# Redesigning a minibinder against a short-chain dehydrogenase

The target was a short-chain dehydrogenase from Pseudomonadota.

Target sequence: MLCVPFGAQTMAREFSPQGIHVAHVGIDGAIDTEWIEKMFPQRYATKAHDGILNPDDIAEVYWQIHRQPRSAWTHEMDLRPWVEKF

Starting binder: QRPLVLVPSAGPLDEEAVRKAARELRERLKLKKDDFVIIVTSDLALGEVVRNHLKRKGIKDVAIVPNN

Backbone model:
């Protein structure tokens, strides 16, 4: 049996009636943090061509989700660099 | 105002830790603070960037819950 990520949908069902927005944000790619340059230098090199996620850009997405009106909440989304093939 | 929980795509969610954080932040809401965000992440460096960003936007109650 494939293990599907659990918890987010269950948490959303429990918290939504309480006015708490649960959003599941999948991040499909490496994130530009201090250690990635040291540990994965070839992947870090793709930063020049938008090959890794900028954490400030991720943070702005989280802010935009927070601003969503209750009538149109995001439950689930994926983030990836535009150059990332899938 | 809309309390928010952000959940990563990878790994099992530690629901007990999230509920504890939500309960603690709701106690602060009795003091008429109506916004909080809980960031569930295995990447604590990302969590800190997100927390600092949200605090700069005016959200005063932001918690980071590690995702095991």
């Amino acid at each position: 049996m494939l293990c599907v990520p659990f918890g987010a949908q269950t948490m959303a069902r429990e918290f939504s009636p309480q006015g708490i927005h649960v959003a599941h944000v999948g991040i499909d790619g490496a994130i530009d943090t201090e250690w990635i340059e040291k540990m994965f230098p070839q992947r870090y090199a793709t930063k020049a061509h938008d090959g890794i996620l900028n954490p400030d850009d991720i943070a702005e997405v989280y802010w935009q989700i927070h601003r969503q009106p209750r009538s149109a909440w995001t439950h689930e989304m994926d983030l990836r660099p535009w150059v990332e093939k899938f | 105002q809309r309390p928010l929980v952000l959940v990563p795509s990878a790994g099992p969610l530690d629901e007990e830790a999230v509920r504890k954080a939500a309960r603690e932040l709701r106690e602060r809401l009795k003091l008429k603070k109506d916004d909080f965000v809980i960031i569930v992440t295995s990447d604590l460096a990302l969590g800190e960037v997100v927390r600092n960003h949200l605090k700069r936007k005016g959200i005063k109650d932001v918690a980071i819950v590690p995702n095991n």

Every structure and binding outcome here was predicted by computation, and none was measured.

## Round 1: Leu6 to Phe, Leu13 to Ile, Arg26 to Tyr

The binder received phenylalanine in place of Leu6, isoleucine in place of Leu13 and tyrosine in place of Arg26. Leu6, on the first strand, had rested against the target's Tyr62, and Leu13, in a loop, against its Gly7 and Ala8. Arg26, on the first helix, had hydrogen-bonded to target Gln18.

The binder with these replacements was predicted to match the starting sequence, which remained the working design. Phe6 additionally reached target Ala23, Val25 and Ile65, Ile13 kept the same neighbours, and Tyr26 found no lasting partner. Gains and losses may have cancelled.

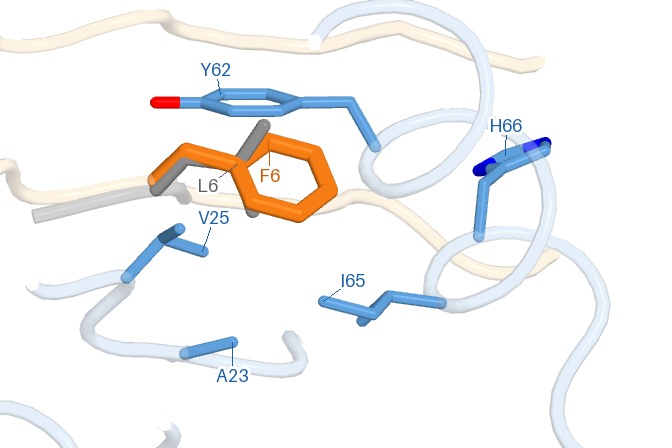
Phenylalanine in place of Leu6 near target Ala23, Val25, Tyr62 and Ile65, with the old side chain gray, the new one orange and target residues blue. In every panel, a dashed line is a polar contact in that particular model; the text counts only contacts that most of the models share.

## Round 2: Val5 to Leu

Next came leucine in place of Val5, a first-strand residue that touched the target's Val22 and formed backbone hydrogen bonds with its His21 and Ala23.

Were the binder to take on leucine, the expected result would be essentially unchanged binding, so valine stayed. Leu5 only grazed those backbone partners, while binder Ala22 met target Phe15, perhaps offsetting the looser strand pairing.

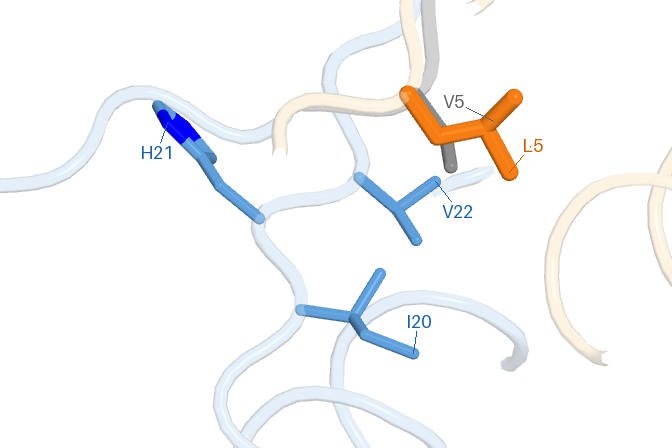
Leucine in place of Val5, beside target Ile20, His21 and Val22.

## Round 3: Ala45 to His

On the binder's second helix, histidine went in place of Ala45, which had sat against target Thr33.

In the prediction, this variant performed on par with the working design and was set aside. His45 hardly reached Thr33, and binder Leu46 lost target Pro55. New contacts may have compensated: binder Ser9 with target Gly26, and binder Arg19 and Ala22 with target Phe15.

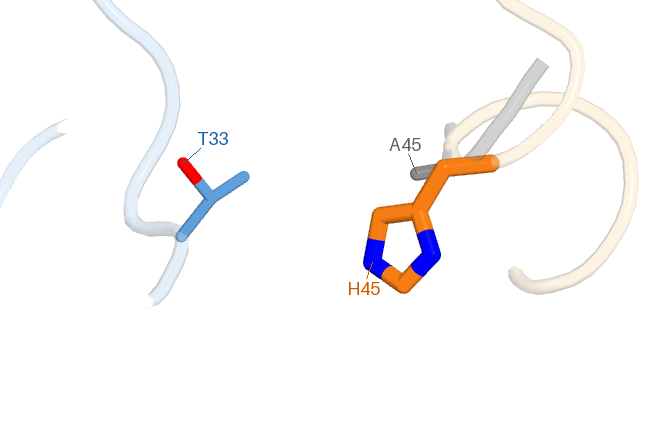
Histidine in place of Ala45, beside target Thr33.

## Round 4: Val5 to Ile, Arg26 to Ser, Val50 to Leu

This round combined isoleucine in place of Val5, serine in place of Arg26 and leucine in place of Val50. Val5 had paired with the target's strand, Arg26 had bonded to its Gln18, and Val50, on the second helix, had nestled against its Ala59 and Tyr62.

When it came to this combination, predicted binding got far worse, and it was dropped. Ile5 preserved the pairing, Ser26 had no consistent contact, and Leu50 lay against target Ile58 and Tyr62. The binder shifted, separating its Leu46 from target Pro55 and Ile58 and breaking its His53 hydrogen bond to target Glu60. The longer leucine may have displaced the helix, though no replacement was tested alone.

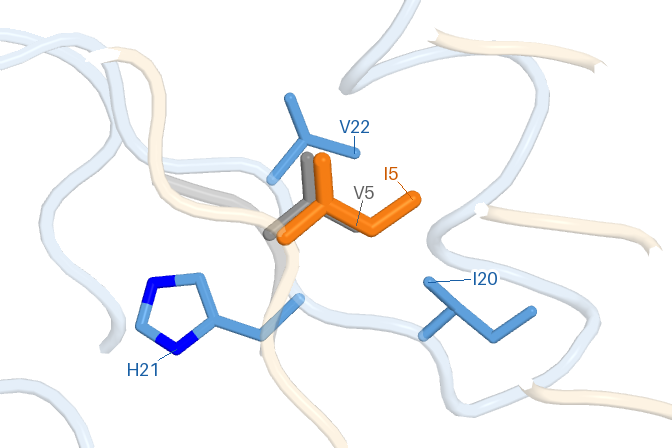
Isoleucine in place of Val5, beside target Ile20, His21 and Val22.

## Round 5: Val49 to Met

Methionine was tried in place of Val49, a second-helix residue touching target Pro55.

The calculation suggested poorer binding, and valine was retained. Met49 still touched Pro55, but binder Leu46 no longer did, while binder Ala22 gained target Phe15. Both side effects had been harmless in round 3, so the likelier cost was exchanging a compact, branched side chain for a long, flexible one.

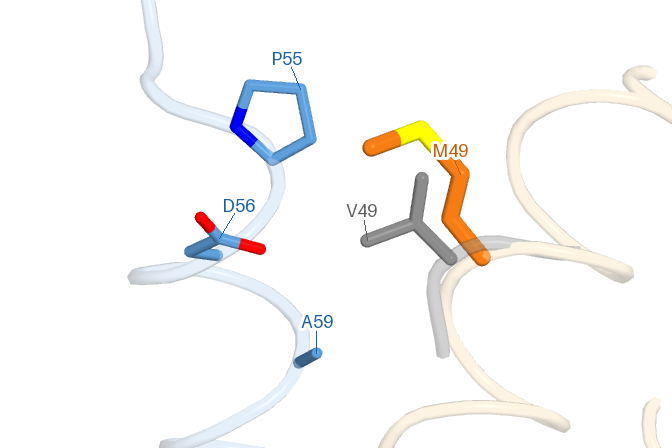
Methionine in place of Val49, near target Pro55, Asp56 and Ala59.

## Round 6: His53 to Trp

One helical turn along, the binder took tryptophan in place of His53, which had leaned on target Ala59 and Glu60 and hydrogen-bonded to the latter.

The computed verdict was that this destabilized binding, so histidine stayed. Trp53 kept all those interactions and added target Asp56, leaving the loss unexplained by the contacts.

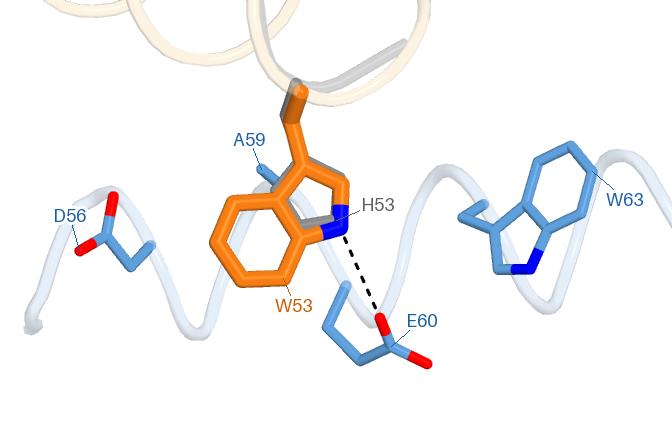
Tryptophan in place of His53, near target Asp56, Ala59, Glu60 and Trp63.

## Round 7: Arg26 to Lys, Asp43 to Leu, Ile59 to Tyr

The replacements were lysine in place of Arg26, leucine in place of Asp43 and tyrosine in place of Ile59. Arg26 had bonded to target Gln18. In the binder's loops, Asp43 had skimmed target Ile31 and Thr33, and Ile59 had lain against target Trp63 and His66.

The resulting binder was predicted to underperform the working design and was discarded. Lys26 and Tyr59 kept their predecessors' partners, Leu43 settled more closely on those of Asp43, and binder Val37 gained target His66. These contacts revealed neither the cause nor the replacement responsible.

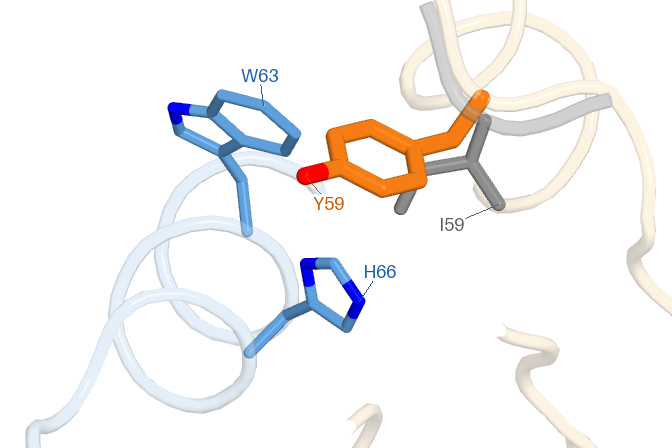
Tyrosine in place of Ile59, beside target Trp63 and His66.

## Round 8: Val5 to Ala

Alanine went in place of Val5, whose side chain had touched target Val22 while its backbone paired with target His21 and Ala23.

Were the binder to take on alanine, the predicted result would be improved binding, and this became the working design. Ala5 gave up Val22 but held the backbone bonds. Binder Ala22 and Arg26 both met target Phe15, and Arg26 formed a salt bridge with target Glu14. The smaller side chain probably let the first helix settle against the target without sacrificing strand pairing, as leucine had done.

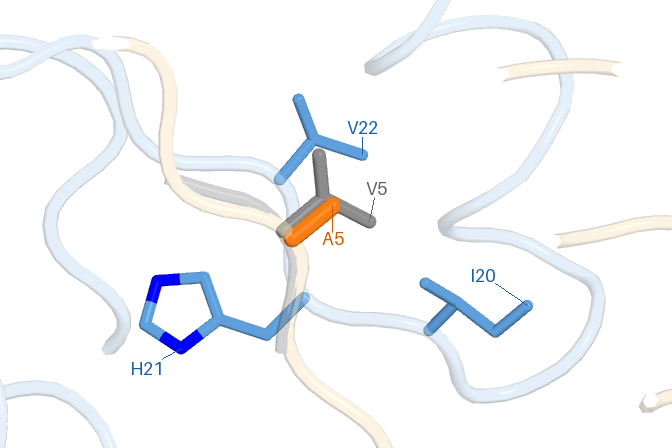
Alanine in place of Val5, beside target Ile20, His21 and Val22.

## Round 9: Pro8 to Val

Further along the first strand came valine in place of Pro8, which had only brushed target Val25, Ile27 and Tyr62.

The modelled variant performed level with the working design and was not kept. Val8 made firmer contact with Tyr62, and valine generally suits a strand better than proline, but apparently that was too little by itself.

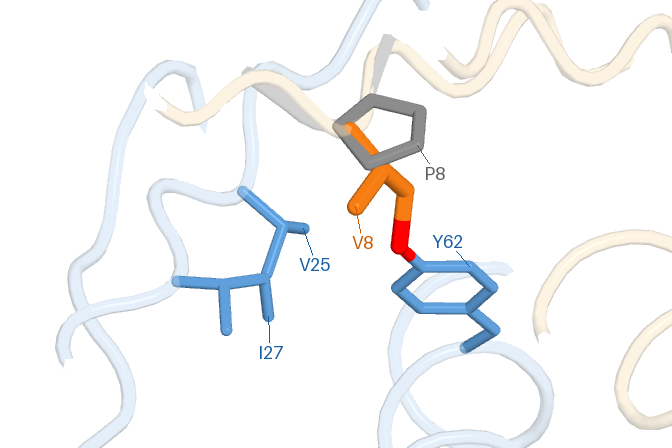
Valine in place of Pro8, near target Val25, Ile27 and Tyr62.

## Round 10: Pro8 to Val, Ala10 to Glu, Val18 to Tyr

Valine in place of Pro8 returned, with glutamate in place of Ala10 and tyrosine in place of Val18. On the first strand, Pro8 had made the same glancing contacts and Ala10 had just reached target Ile27. Val18, on the first helix, had touched target Gly7 and Met11.

With this set, predicted binding got better, and all three replacements entered the working design. Val8 met target Tyr62, while Glu10 only skimmed target His24, Val25 and Ile27. Tyr18 spread across the target's Gly7, Thr10 and Met11, hydrogen-bonding to its Glu14 and the Met11 backbone. Binder Leu25, Ala45 and Val49 gained target Met11, Thr33 and Asp56, respectively.

Tyrosine, offering both a broad ring and a hydroxyl, seemed well suited to this partly polar helix surface. Its effect was not isolated, however, and only Val8 had been tried alone.

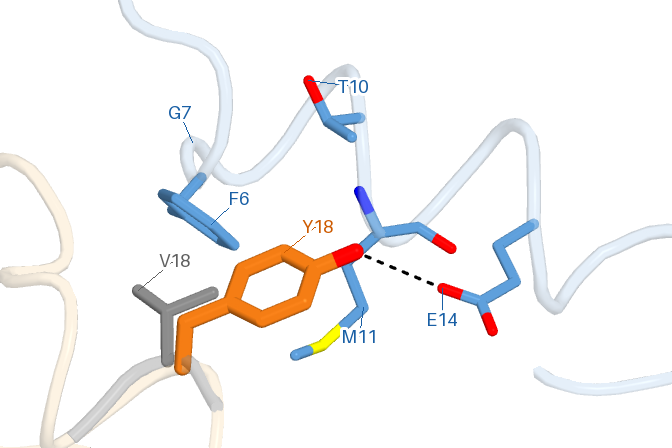
Tyrosine in place of Val18, near target Gly7, Thr10, Met11 and Glu14.

## Round 11: Ala5 to Gly

Glycine was put in place of Ala5, which by now lay only lightly against target Ile20 and His21.

The calculation suggested unchanged binding, so alanine remained. Gly5 made a backbone hydrogen bond with His21, and binder Leu13 and Phe36 gained target Ala8 and Ile20, respectively. Glycine's flexibility may have offset these gains.

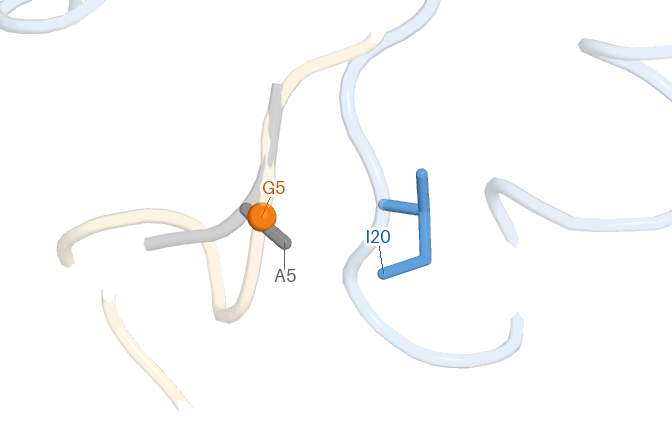
Glycine in place of Ala5, beside target Ile20.

## Round 12: Leu6 to Ile, Glu15 to Ala, Ala45 to Val

This round brought isoleucine in place of Leu6, alanine in place of Glu15 and valine in place of Ala45. Leu6 had been touching target Ile65, and Ala45 target Thr33, while Glu15, on the first helix, had no regular partner.

The computed verdict was neutral for binding, and nothing was carried forward. Ile6 switched to target His21 and His66, Ala15 stayed unengaged, and Val45 kept Thr33. This looked like an even trade of contacts.

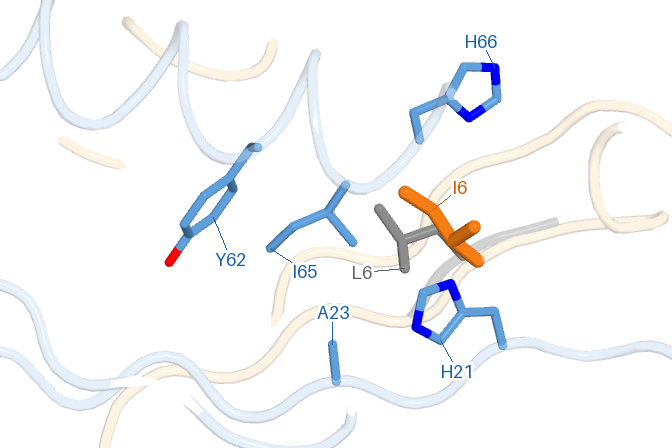
Isoleucine in place of Leu6, near target His21, Ile65 and His66.

## Round 13: Glu15 to Asp, Tyr18 to Lys, Arg26 to Val

The first helix received aspartate in place of Glu15, lysine in place of Tyr18 and valine in place of Arg26. Glu15 had been free, Tyr18 had gripped the target's helix between Gly7 and Glu14, and Arg26 had engaged target Glu14 and Phe15.

This binder was predicted to fall far short of the working design and was dropped. It could not be placed reliably on the target, so no new contacts could be read. Losing the tyrosine's interactions and the arginine's salt bridge together was a plausible cause, though the individual effects were unresolved.

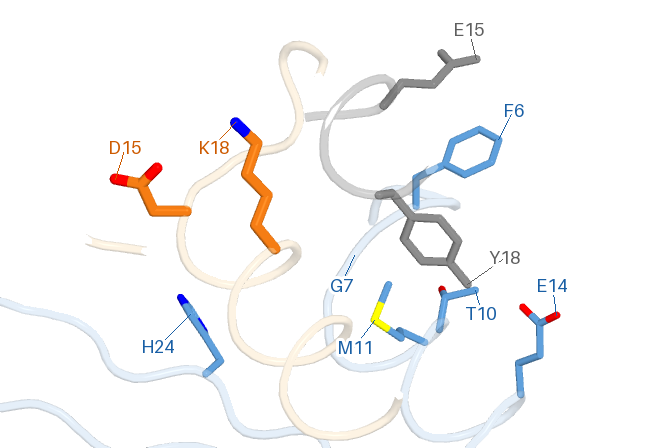
Lysine in place of Tyr18 and aspartate in place of Glu15, laid onto the earlier design's pose near target Gly7, Thr10, Met11 and Glu14.

## Round 14: Glu15 to Ala

Alanine in place of Glu15 was then tried alone, removing a charge that had no settled partner on the target.

Were the binder to adopt it, no real change in binding would be expected, and glutamate stayed. Ala15 was equally unengaged, and binder Leu29 lost target Gln18 without evident cost. The position probably contributed little in this pose.

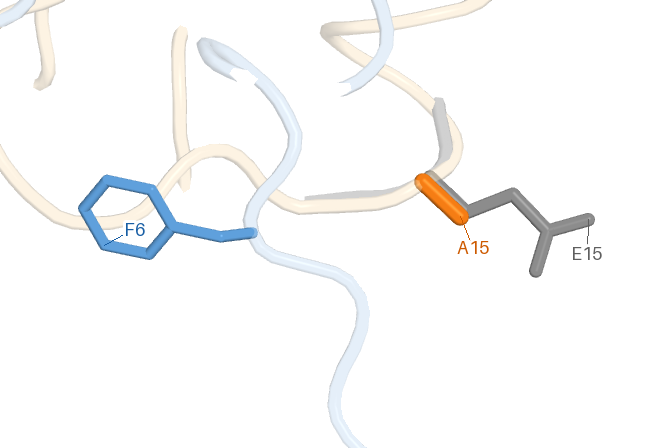
Alanine in place of Glu15, near target Phe6.

## Round 15: Leu6 to Phe

Phenylalanine in place of Leu6 came back by itself, on a strand where the leucine now touched target Ile65.

The variant's predicted performance was on par with the working design, which stood. Phe6 kept Ile65 and added target His21 and His66, while binder Leu4 reached target Gly19. The site seemed to accept several hydrophobic shapes without rewarding extra bulk.

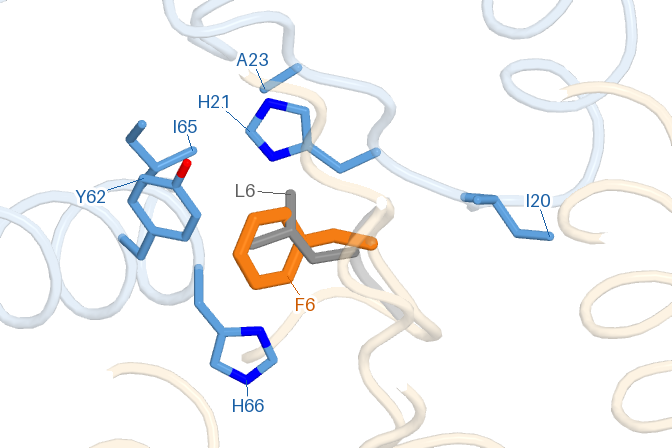
Phenylalanine in place of Leu6, near target His21, Tyr62, Ile65 and His66.

## Round 16: Arg19 to Leu, Ala45 to Ser, His53 to Met

The binder took leucine in place of Arg19, serine in place of Ala45 and methionine in place of His53. Arg19, on the first helix, had lacked a stable contact, Ala45 had touched target Thr33, and His53 had rested on target Ala59 and Glu60, bonding to the glutamate.

Here, predicted binding stayed about where it was, and the replacements were not adopted. Leu19 grazed target Phe6, Ser45 kept Thr33, and Met53 kept only Ala59. Binder Tyr18 lost its bond to target Glu14, Val49 its contact with target Asp56, and Lys57 its salt bridge to target Glu60. The contacts did not explain this tolerance, although polar bonds that compete with water often contribute little.

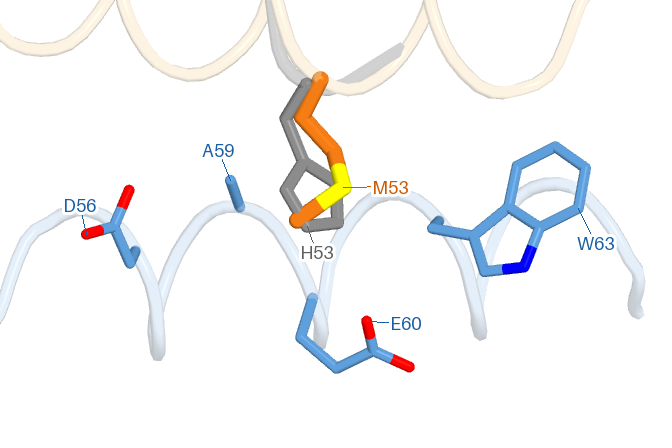
Methionine in place of His53, near target Asp56, Ala59, Glu60 and Trp63.

## The final design and what the predictions favored

The best design came from round 10 and was predicted to bind far better than the start. It carried alanine in place of Val5, valine in place of Pro8, glutamate in place of Ala10 and tyrosine in place of Val18, and its interface was modelled with confidence.

Final binder: QRPLALVVSEGPLDEEAYRKAARELRERLKLKKDDFVIIVTSDLALGEVVRNHLKRKGIKDVAIVPNN

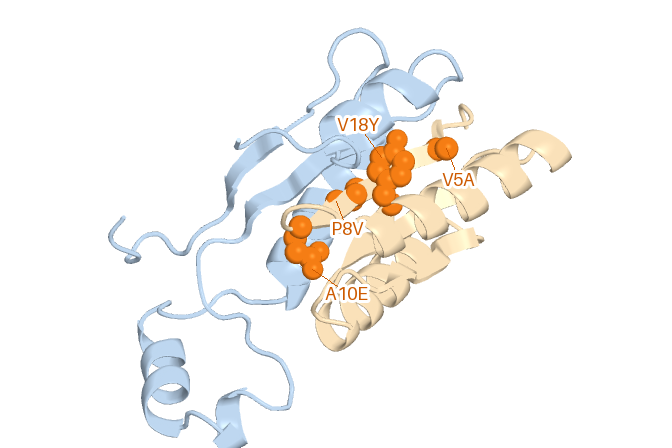
The whole final complex, with the target pale blue, the binder pale orange and side chains that differ from the start as orange spheres.

The predictions favored a binder that set a helix on each of two target helices, with a strand alongside the target's own. On that binder strand they preferred a small residue at position 5, tolerated leucine, isoleucine or phenylalanine at 6, and placed valines 7 and 8 against target Val22 and Tyr62. On the first helix, the favored arrangement had a hydrogen-bonding aromatic at 18 and arginine at 26, both engaging target Glu14, with nonpolar Ala22, Leu25 and Leu29 around target Phe15.

Along the target's helix from Pro55 to His66, the predictions favored keeping the binder's aliphatic Leu46, Val49, Val50, Leu54 and Ile59. Binder position 53 accepted histidine or methionine, and positions 15 and 45 were permissive. The predictions argued against methionine at 49 and tryptophan at 53 and, less certainly because those replacements came in groups, against enlarging 50 or 59 or removing Tyr18 and Arg26 together.